The target was a PEGA domain-containing protein from Xanthocytophaga.

Target sequence: MATPITISAFSDSGWVKVYINGDKVLHGSGTATIELDNGIHFLTYFVQGLPGDNYSVAIVDPPAELWAVKGNLKLNHTTGQHGITI

Starting minibinder sequence: EVTVISDPGIDLTVTTKPRKDKDDGEEISDITAIITKDGKEIVVKLVYPVKGYTLLKVKAWVDKETGDLIVETTFRDKQTGKTLTNTAPIKQ

The predicted pose of the binder on its target:
């Protein structure tokens, strides 16, 4: 059984990437929907840009998986991760 | 030279595999952590950007309050020398 997951990402410079279990699902600011099987999955994001750039990464659907990070770059890069259980 | 630490009763194996992003040439590395507890295996797949970070440690333990399996990765930011630690709880 697969659950559709909608992921949104943004950065001021447009350089943001999102991976699920090592597979790139977003390259640049935008939105993607992918299907995840039951089980444990991991989201990783990379952001590059200039100090002060704003960025965000979120799961925006379904309601059970809602999650978001928002921040700004202190230097020219950042990375983070989030665990997803379906 | 990644430090691998786990609580008693948890077997944790970590491998890394460097690669390049075909679209932009970025050097990245896959982290595969295989966690075995109570005869059950959980596979954790993460990535990190190699030019920006060095992977220092992967740790796994059971949170005593929630019973969740916790996976922690620790990186050194190559530009600042400061550490970055990420955690991911796994519901059992």
């Amino acid at each position: 059984m697969a659950t559709p997951i909608t992921i949104s990402a943004f950065s001021d410079s447009g350089w943001v990437k999102v991976y699920i279990n090592g597979d790139k699902v977003l390259h640049g600011s935008g939105t993607a929907t992918i299907e995840l099987d039951n089980g444990i999955h991991f989201l990783t994001y990379f952001v590059q840009g200039l100090p002060g750039d704003n960025y965000s990464v979120a799961i925006v659907d379904p309601p059970a998986e809602l999650w978001a990070v928002k921040g700004n770059l202190k230097l020219n890069h950042t990375t983070g991760q989030h665990g997803i259980t379906i | 030279e990644v430090t691998v630490i786990s609580d008693p009763g948890i077997d944790l194996t970590v491998t890394t595999k460097p690669r390049k992003d075909k679209d932009d040439g970025e050097e990245i590395s896959d982290i595969t952590a295989i966690i075995t507890k109570d005869g059950k295996e959980i596979v954790v797949k993460l990535v990190y950007p190699v030019k920006g970070y060095t992977l220092l440690k992967v740790k796994a333990w059971v949170d005593k309050e929630t019973g969740d399996l916790i996976v922690e990765t620790t990186f050194r930011d190559k530009q600042t020398g400061k550490t970055l630690t990420n955690t991911a709880p796994i519901k059992q």

All structures were modeled, and every effect on binding reported here is a prediction rather than a measurement.

## Variant 1

The binder swaps Arg19→Gly, Asp24→Leu, Pro49→Glu and Tyr53→Gln came out far behind the starting design, the initial reference, in the prediction. The variant had no reliable modeled placement on the target. In the reference, Arg19 hydrogen-bonded to the backbone of target Gly22, and Asp24 formed a salt bridge with target Lys17. Pro49 rested against target Phe46 and Thr79, and Tyr53 against target His77 and Thr79. Polar pairing and ring packing were probably disrupted together, so no single swap could be blamed.

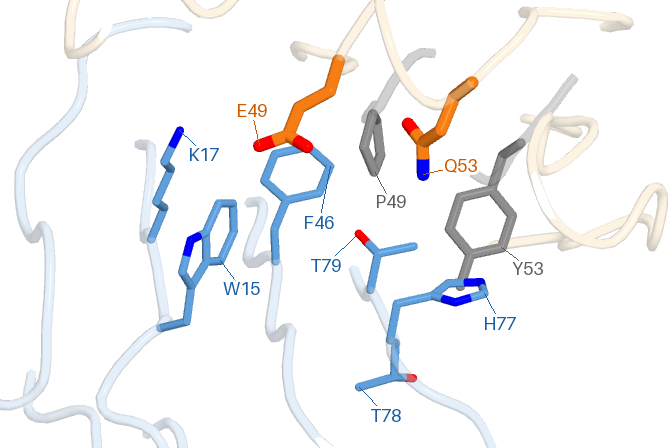
Binder swaps Pro49→Glu and Tyr53→Gln, with old side chains in gray, new ones in orange and target residues, including Phe46, His77 and Thr79, in blue. Each close-up shows one of several predicted models, with close polar atoms joined by dashes; the discussion ignores those that don't recur across predictions.

## Variant 2

Combining Glu26→Phe, Ile42→Thr, Tyr48→Ile and Tyr53→Asn put the binder far behind in the prediction. On strand 3, Phe26 kept the glutamate's packing against target Trp15 and Phe46 but could not reproduce its salt bridge to Lys17 or its hydrogen bond to Gln48. The shorter Asn53 made no lasting contact where tyrosine had covered target His77 and Thr79. Binder positions 42 and 48 only grazed the target before and after, leaving the lost charge and the lost ring as the likelier causes.

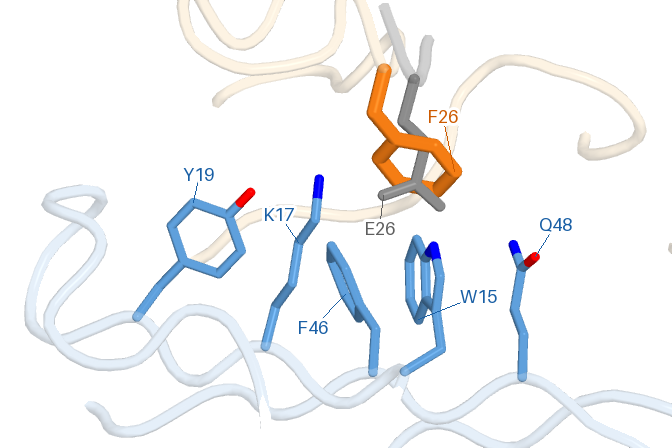
Binder swap Glu26→Phe near target Trp15, Lys17, Phe46 and Gln48.

## Variant 3

With Lys37→Arg, Tyr48→Phe, Pro49→Ile and Asp68→Tyr, the binder came out about level with the reference. Binder positions 37 and 68 had no persistent target contact, and position 48 remained marginal. Ile49, on strand 4, kept the proline's contact with target Phe46 while giving up Thr79. Binder Glu26 also lost its hydrogen bond to target Gln48, which suggested that this bond was dispensable.

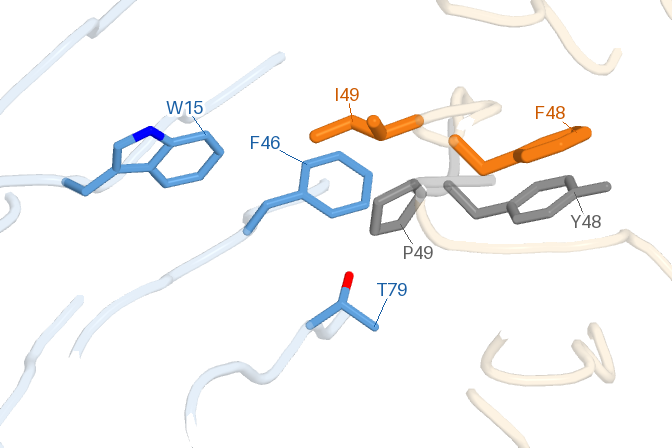
Binder swaps Pro49→Ile and Tyr48→Phe near target Trp15, Phe46 and Thr79.

## Variant 4

The prediction was essentially unchanged by Asp21→Gln, Pro49→Leu, Tyr53→Phe and Asn86→His. Neutral Gln21 lost the salt bridges to target Lys17 and Lys24, but kept a hydrogen bond to Tyr19 and packed against it. Leu49 stayed on target Phe46, while Phe53 retained target Thr79 and exchanged His77 for Phe46. His86 extended the asparagine's contact with target Gln81 to Thr79 and Gly80. The added packing may have offset the lost charge pairs.

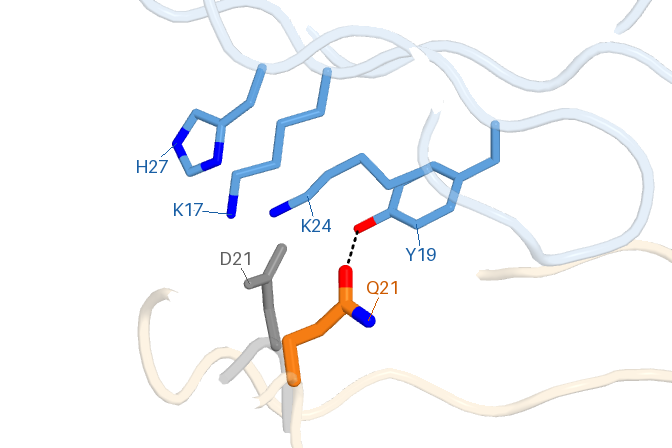
Binder swap Asp21→Gln near target Lys17, Tyr19 and Lys24.

## Variant 5

A variant carrying Asp23→Glu, Asp30→Ile, Leu84→Gln and Asn86→Ser fell far behind in the prediction. Glu23 preserved the loop's salt bridge to target Lys24 and added a hydrogen bond to His27, while binder position 30 stayed peripheral. The clearer losses lay on strand 7. Leu84 and Asn86 had packed against target Thr79 and Gln81, respectively, but the more polar Gln84 and the shorter Ser86 hardly reached them. Looser packing along this strand was a plausible cause.

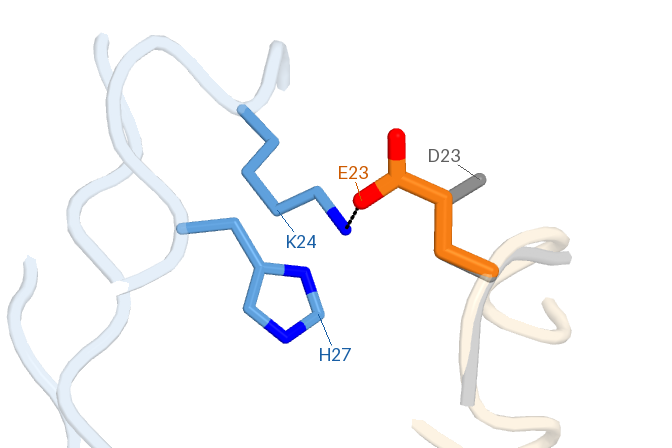
Binder swap Asp23→Glu near target Lys24 and His27.

## Variant 6

Leu46→Gln alone left the binder far behind the reference in the prediction. On strand 4, the leucine had packed against target Phe42 and Gln81. Glutamine still touched Phe42 and hydrogen-bonded to Gln81. The new bond probably could not repay the cost of removing water from an amide and placing it beside an aromatic ring, in a site suited to a hydrocarbon side chain.

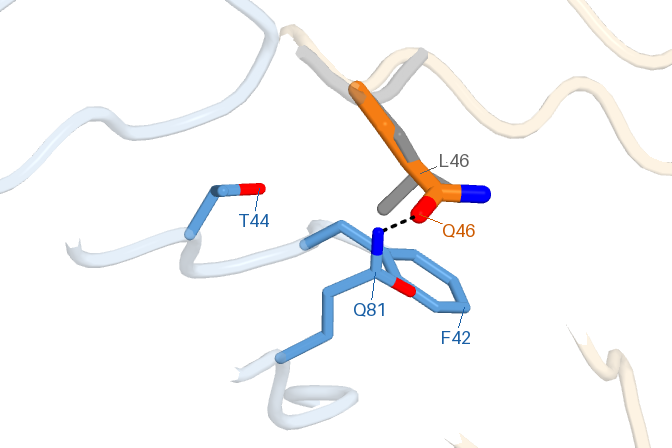
Binder swap Leu46→Gln near target Phe42, Thr44 and Gln81.

## Variant 7

The single swap Gln79→Arg came out far behind in the prediction. This binder loop residue kept its hydrogen bond to target Asn76 but no longer packed against Leu75 and His77. Target His77 also lost its hydrogen bond to binder Asp77, gaining one to binder Tyr53. The longer, charged side chain appeared to fit poorly against this target loop.

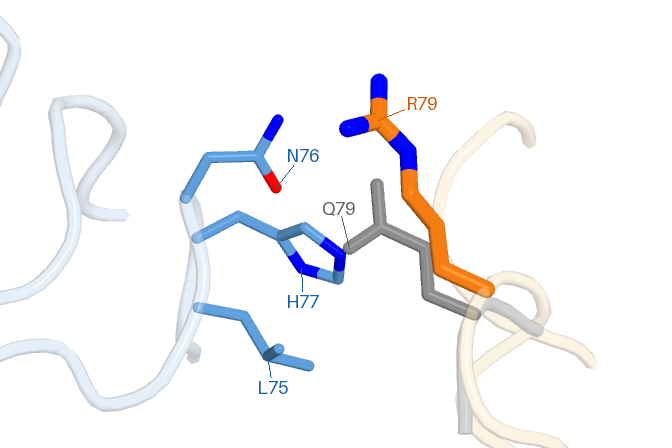
Binder swap Gln79→Arg near target Leu75, Asn76 and His77.

## Variant 8

Gly52→Lys moved the binder ahead in the prediction, and this variant became the reference. The loop glycine had only brushed target His77, whereas lysine packed against it. Farther away, binder Asn86 gained a backbone hydrogen bond to target Gln81 and contact with Gly80, and binder Ala88 settled against target Gln81. The benefit may have come both from covering the histidine with a long side chain and from closer seating of strand 7.

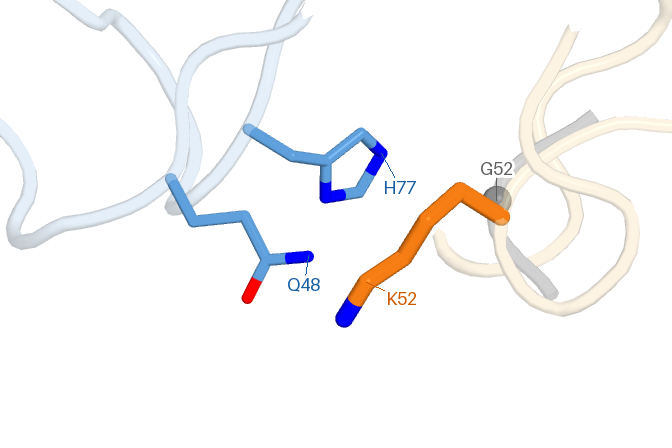
Binder swap Gly52→Lys near target Gln48 and His77.

## Variant 9

Together, Glu26→Asp, Ile42→Val, Leu46→Val and Leu84→Phe finished far behind the new reference in the prediction. Asp26 kept the salt bridge to target Lys17 but no longer reached Trp15, Phe46 or Gln48. Val42 still contacted target Ile40, Val46 still contacted target Phe42 and Gln81, and Phe84 packed more closely on target Thr79. However, binder Asn86 lost its backbone hydrogen bond to target Gln81, and binder Asp21 its salt bridge to target Lys17. Shortening several interface side chains at once may have loosened the fit.

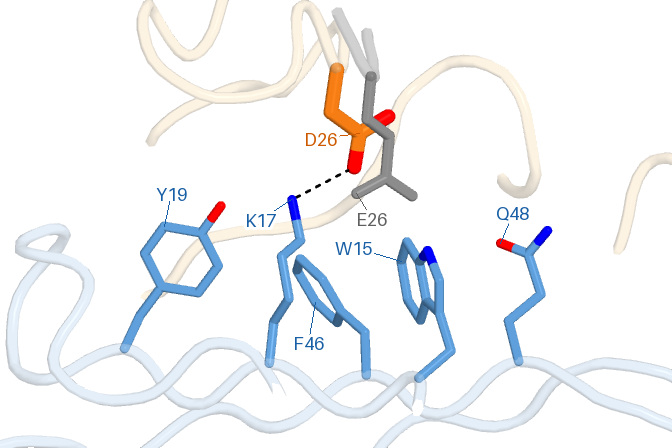
Binder swap Glu26→Asp near target Trp15, Lys17, Phe46 and Gln48.

## Variant 10

Thr87→Lys came out about even with the reference, which was retained. Both side chains at this strand 7 position made only glancing contact with target Gln81. Because neighboring side chains on a strand point in opposite directions, this one probably faced away from the surface engaged by binder Asn86 and Ala88.

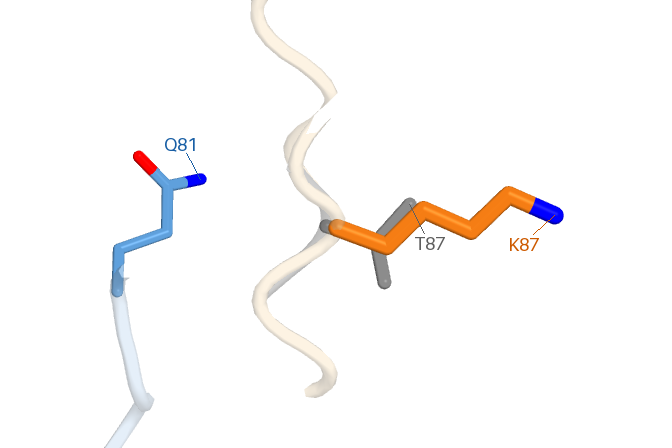
Binder swap Thr87→Lys near target Gln81.

## Variant 11

The prediction placed Asp21→Phe, Asp23→Asn, Glu26→Ala and Asn86→Asp far behind, and no dependable bound arrangement emerged. The first three swaps removed acidic groups that had paired with target Lys17, Lys24 or both. The fourth put a negative charge where asparagine had lain against target Gly80 and Gln81. Variant 4 had tolerated a neutral residue at binder position 21, so the wider loss of acidity was a reasonable explanation, although it was not isolated.

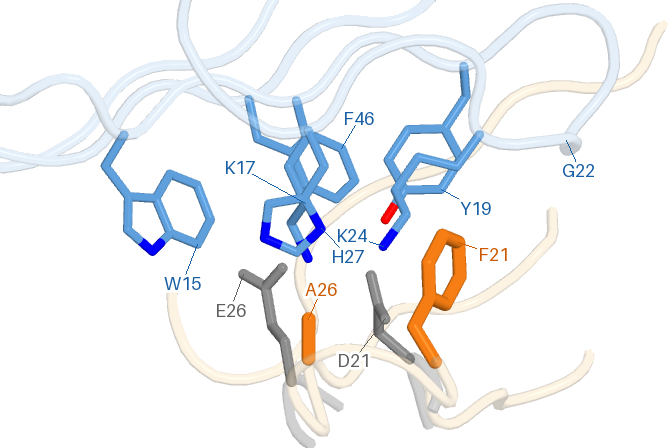
Binder swaps Asp21→Phe and Glu26→Ala, overlaid on the earlier design's pose, near target Trp15, Lys17, Tyr19 and Lys24.

## Variant 12

Thr3→Ile made no appreciable difference to the prediction. Neither residue at this strand 1 position held a contact with the target, so the added hydrophobic surface had no partner there. Binder Asn86 lost its packing against target Gly80 without evident cost.

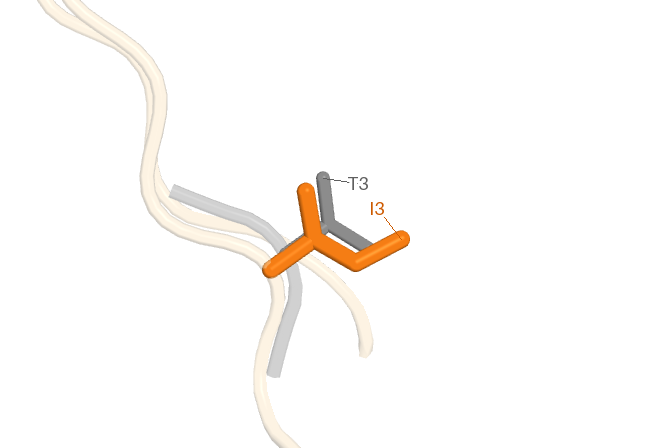
Binder swap Thr3→Ile, with no target residue close enough to be shown.

## Variant 13

With Val44→Ala, the binder came out ahead in the prediction, giving a new reference that also carried Lys52. Alanine, like valine, packed against target Phe42 from strand 4. Binder Val71 now reached that ring as well and gained a backbone hydrogen bond to target Gln81, while binder Ala88 gained contact with target His82. The smaller side chain probably let neighboring strands approach the target more closely while keeping the site nonpolar.

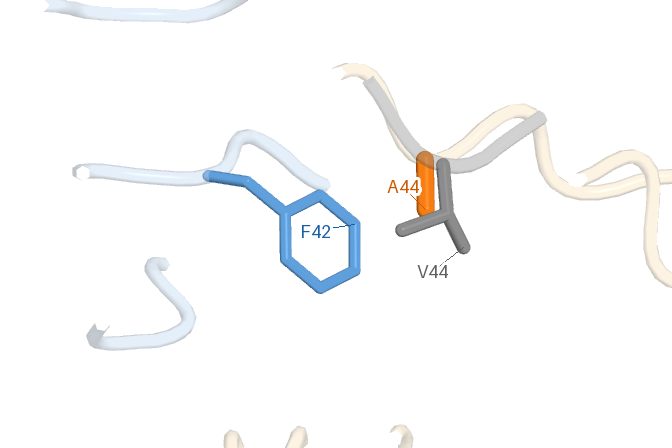
Binder swap Val44→Ala near target Phe42.

## Variant 14

Thr36→Ile, Pro49→Arg, Thr87→Lys and Pro89→Lys jointly came out ahead in the prediction, and all four were carried forward. Arg49 kept the proline's contact with target Phe46, added packing on Trp15 and hydrogen-bonded to Gln48, taking over the latter two partners from binder Glu26. Arginine can lie along aromatic rings while donating hydrogen bonds, which suited this patch. Binder position 36 remained off the interface, and positions 87 and 89 at its fringe. Although Arg49 changed the contacts most, the gain could not be assigned to it alone.

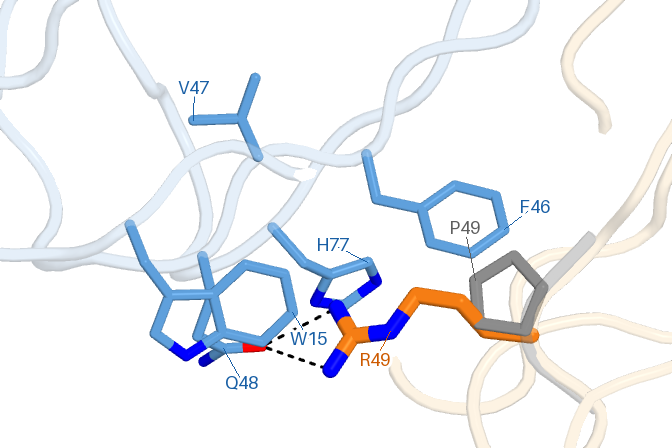
Binder swap Pro49→Arg near target Trp15, Phe46 and Gln48.

## Variant 15

Leu46→Lys dropped the binder far behind in the prediction, leaving it without a credible position on the target. The swap introduced a charge where leucine had packed against target Phe42 and Gln81. Together with the glutamine result in variant 6, this suggested that the site tolerated polar groups poorly.

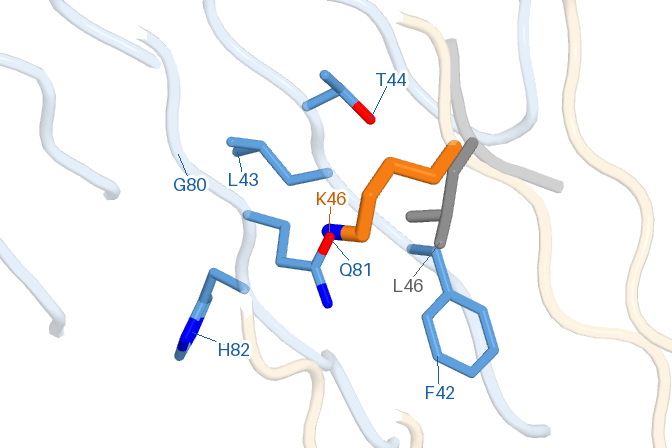
Binder swap Leu46→Lys, overlaid on the earlier design's pose, near target Phe42, Thr44 and Gln81.

## Variant 16

Arg49→Gln came out roughly level with the reference, so arginine was kept. Gln49 still packed against target Phe46 but lost Trp15 and the hydrogen bond to Gln48, while the binder's acidic residues rearranged around target Lys17, Tyr19 and Lys24. Arginine's extra contacts therefore seemed unnecessary. The gain in variant 14 may instead have reflected removal of the strand proline or the accompanying swaps.

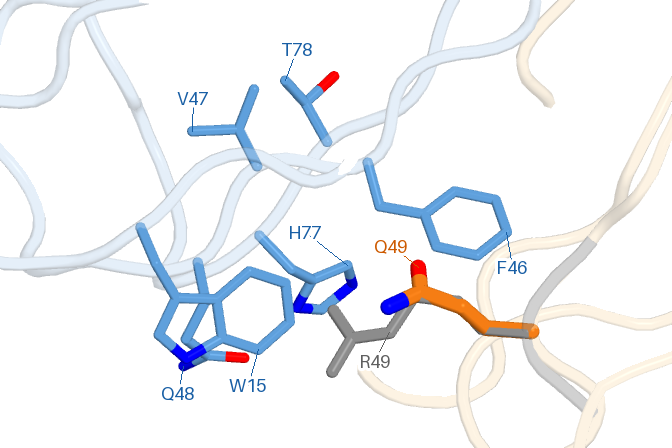
Binder swap Arg49→Gln near target Trp15, Phe46 and Gln48.

## Final design and target preferences

Variant 14 was the best design overall and came out far ahead of the start in the prediction, with a confidently modeled interface. It carried Thr36→Ile, Val44→Ala, Pro49→Arg, Gly52→Lys, Thr87→Lys and Pro89→Lys.

Final sequence: EVTVISDPGIDLTVTTKPRKDKDDGEEISDITAIIIKDGKEIVAKLVYRVKKYTLLKVKAWVDKETGDLIVETTFRDKQTGKTLTNKAKIKQ

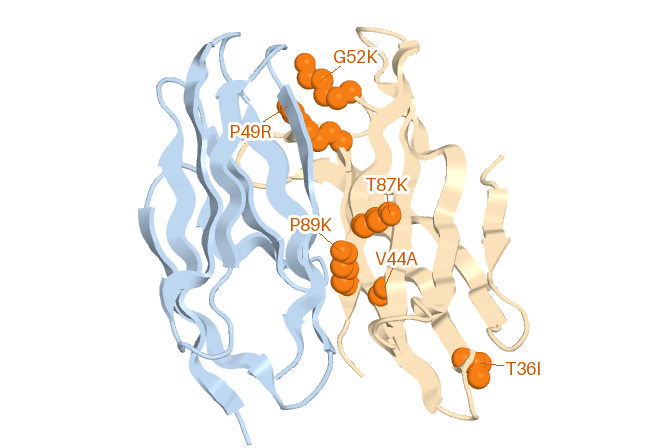
The final complex, with the target in pale blue, the binder in pale orange and side chains that differ from the start as orange spheres.

The predictions favored close, nonpolar packing around target Phe42, with leucine at binder position 46 and a small alanine at 44. Binder Ile42, Val71, Ala88 and Ile90 completed that patch, and Val71 and Asn86 made backbone hydrogen bonds to target Gln81. Around target His77 and Thr79, the favored binder residues were lysine at 52, glutamine at 79 and probably an aromatic ring at 53. Target Lys17 and Lys24 appeared to need acidic partners, supplied by binder positions 21, 23, 24 and 26. Binder position 49 accepted several side chains that packed against target Phe46.

The changes most clearly disfavored in the binder were glutamine or lysine at 46 and arginine at 79. On the weaker evidence of combined swaps, the predictions also argued against removing several acidic groups at once, replacing Glu26, or placing a nonaromatic polar residue at 53.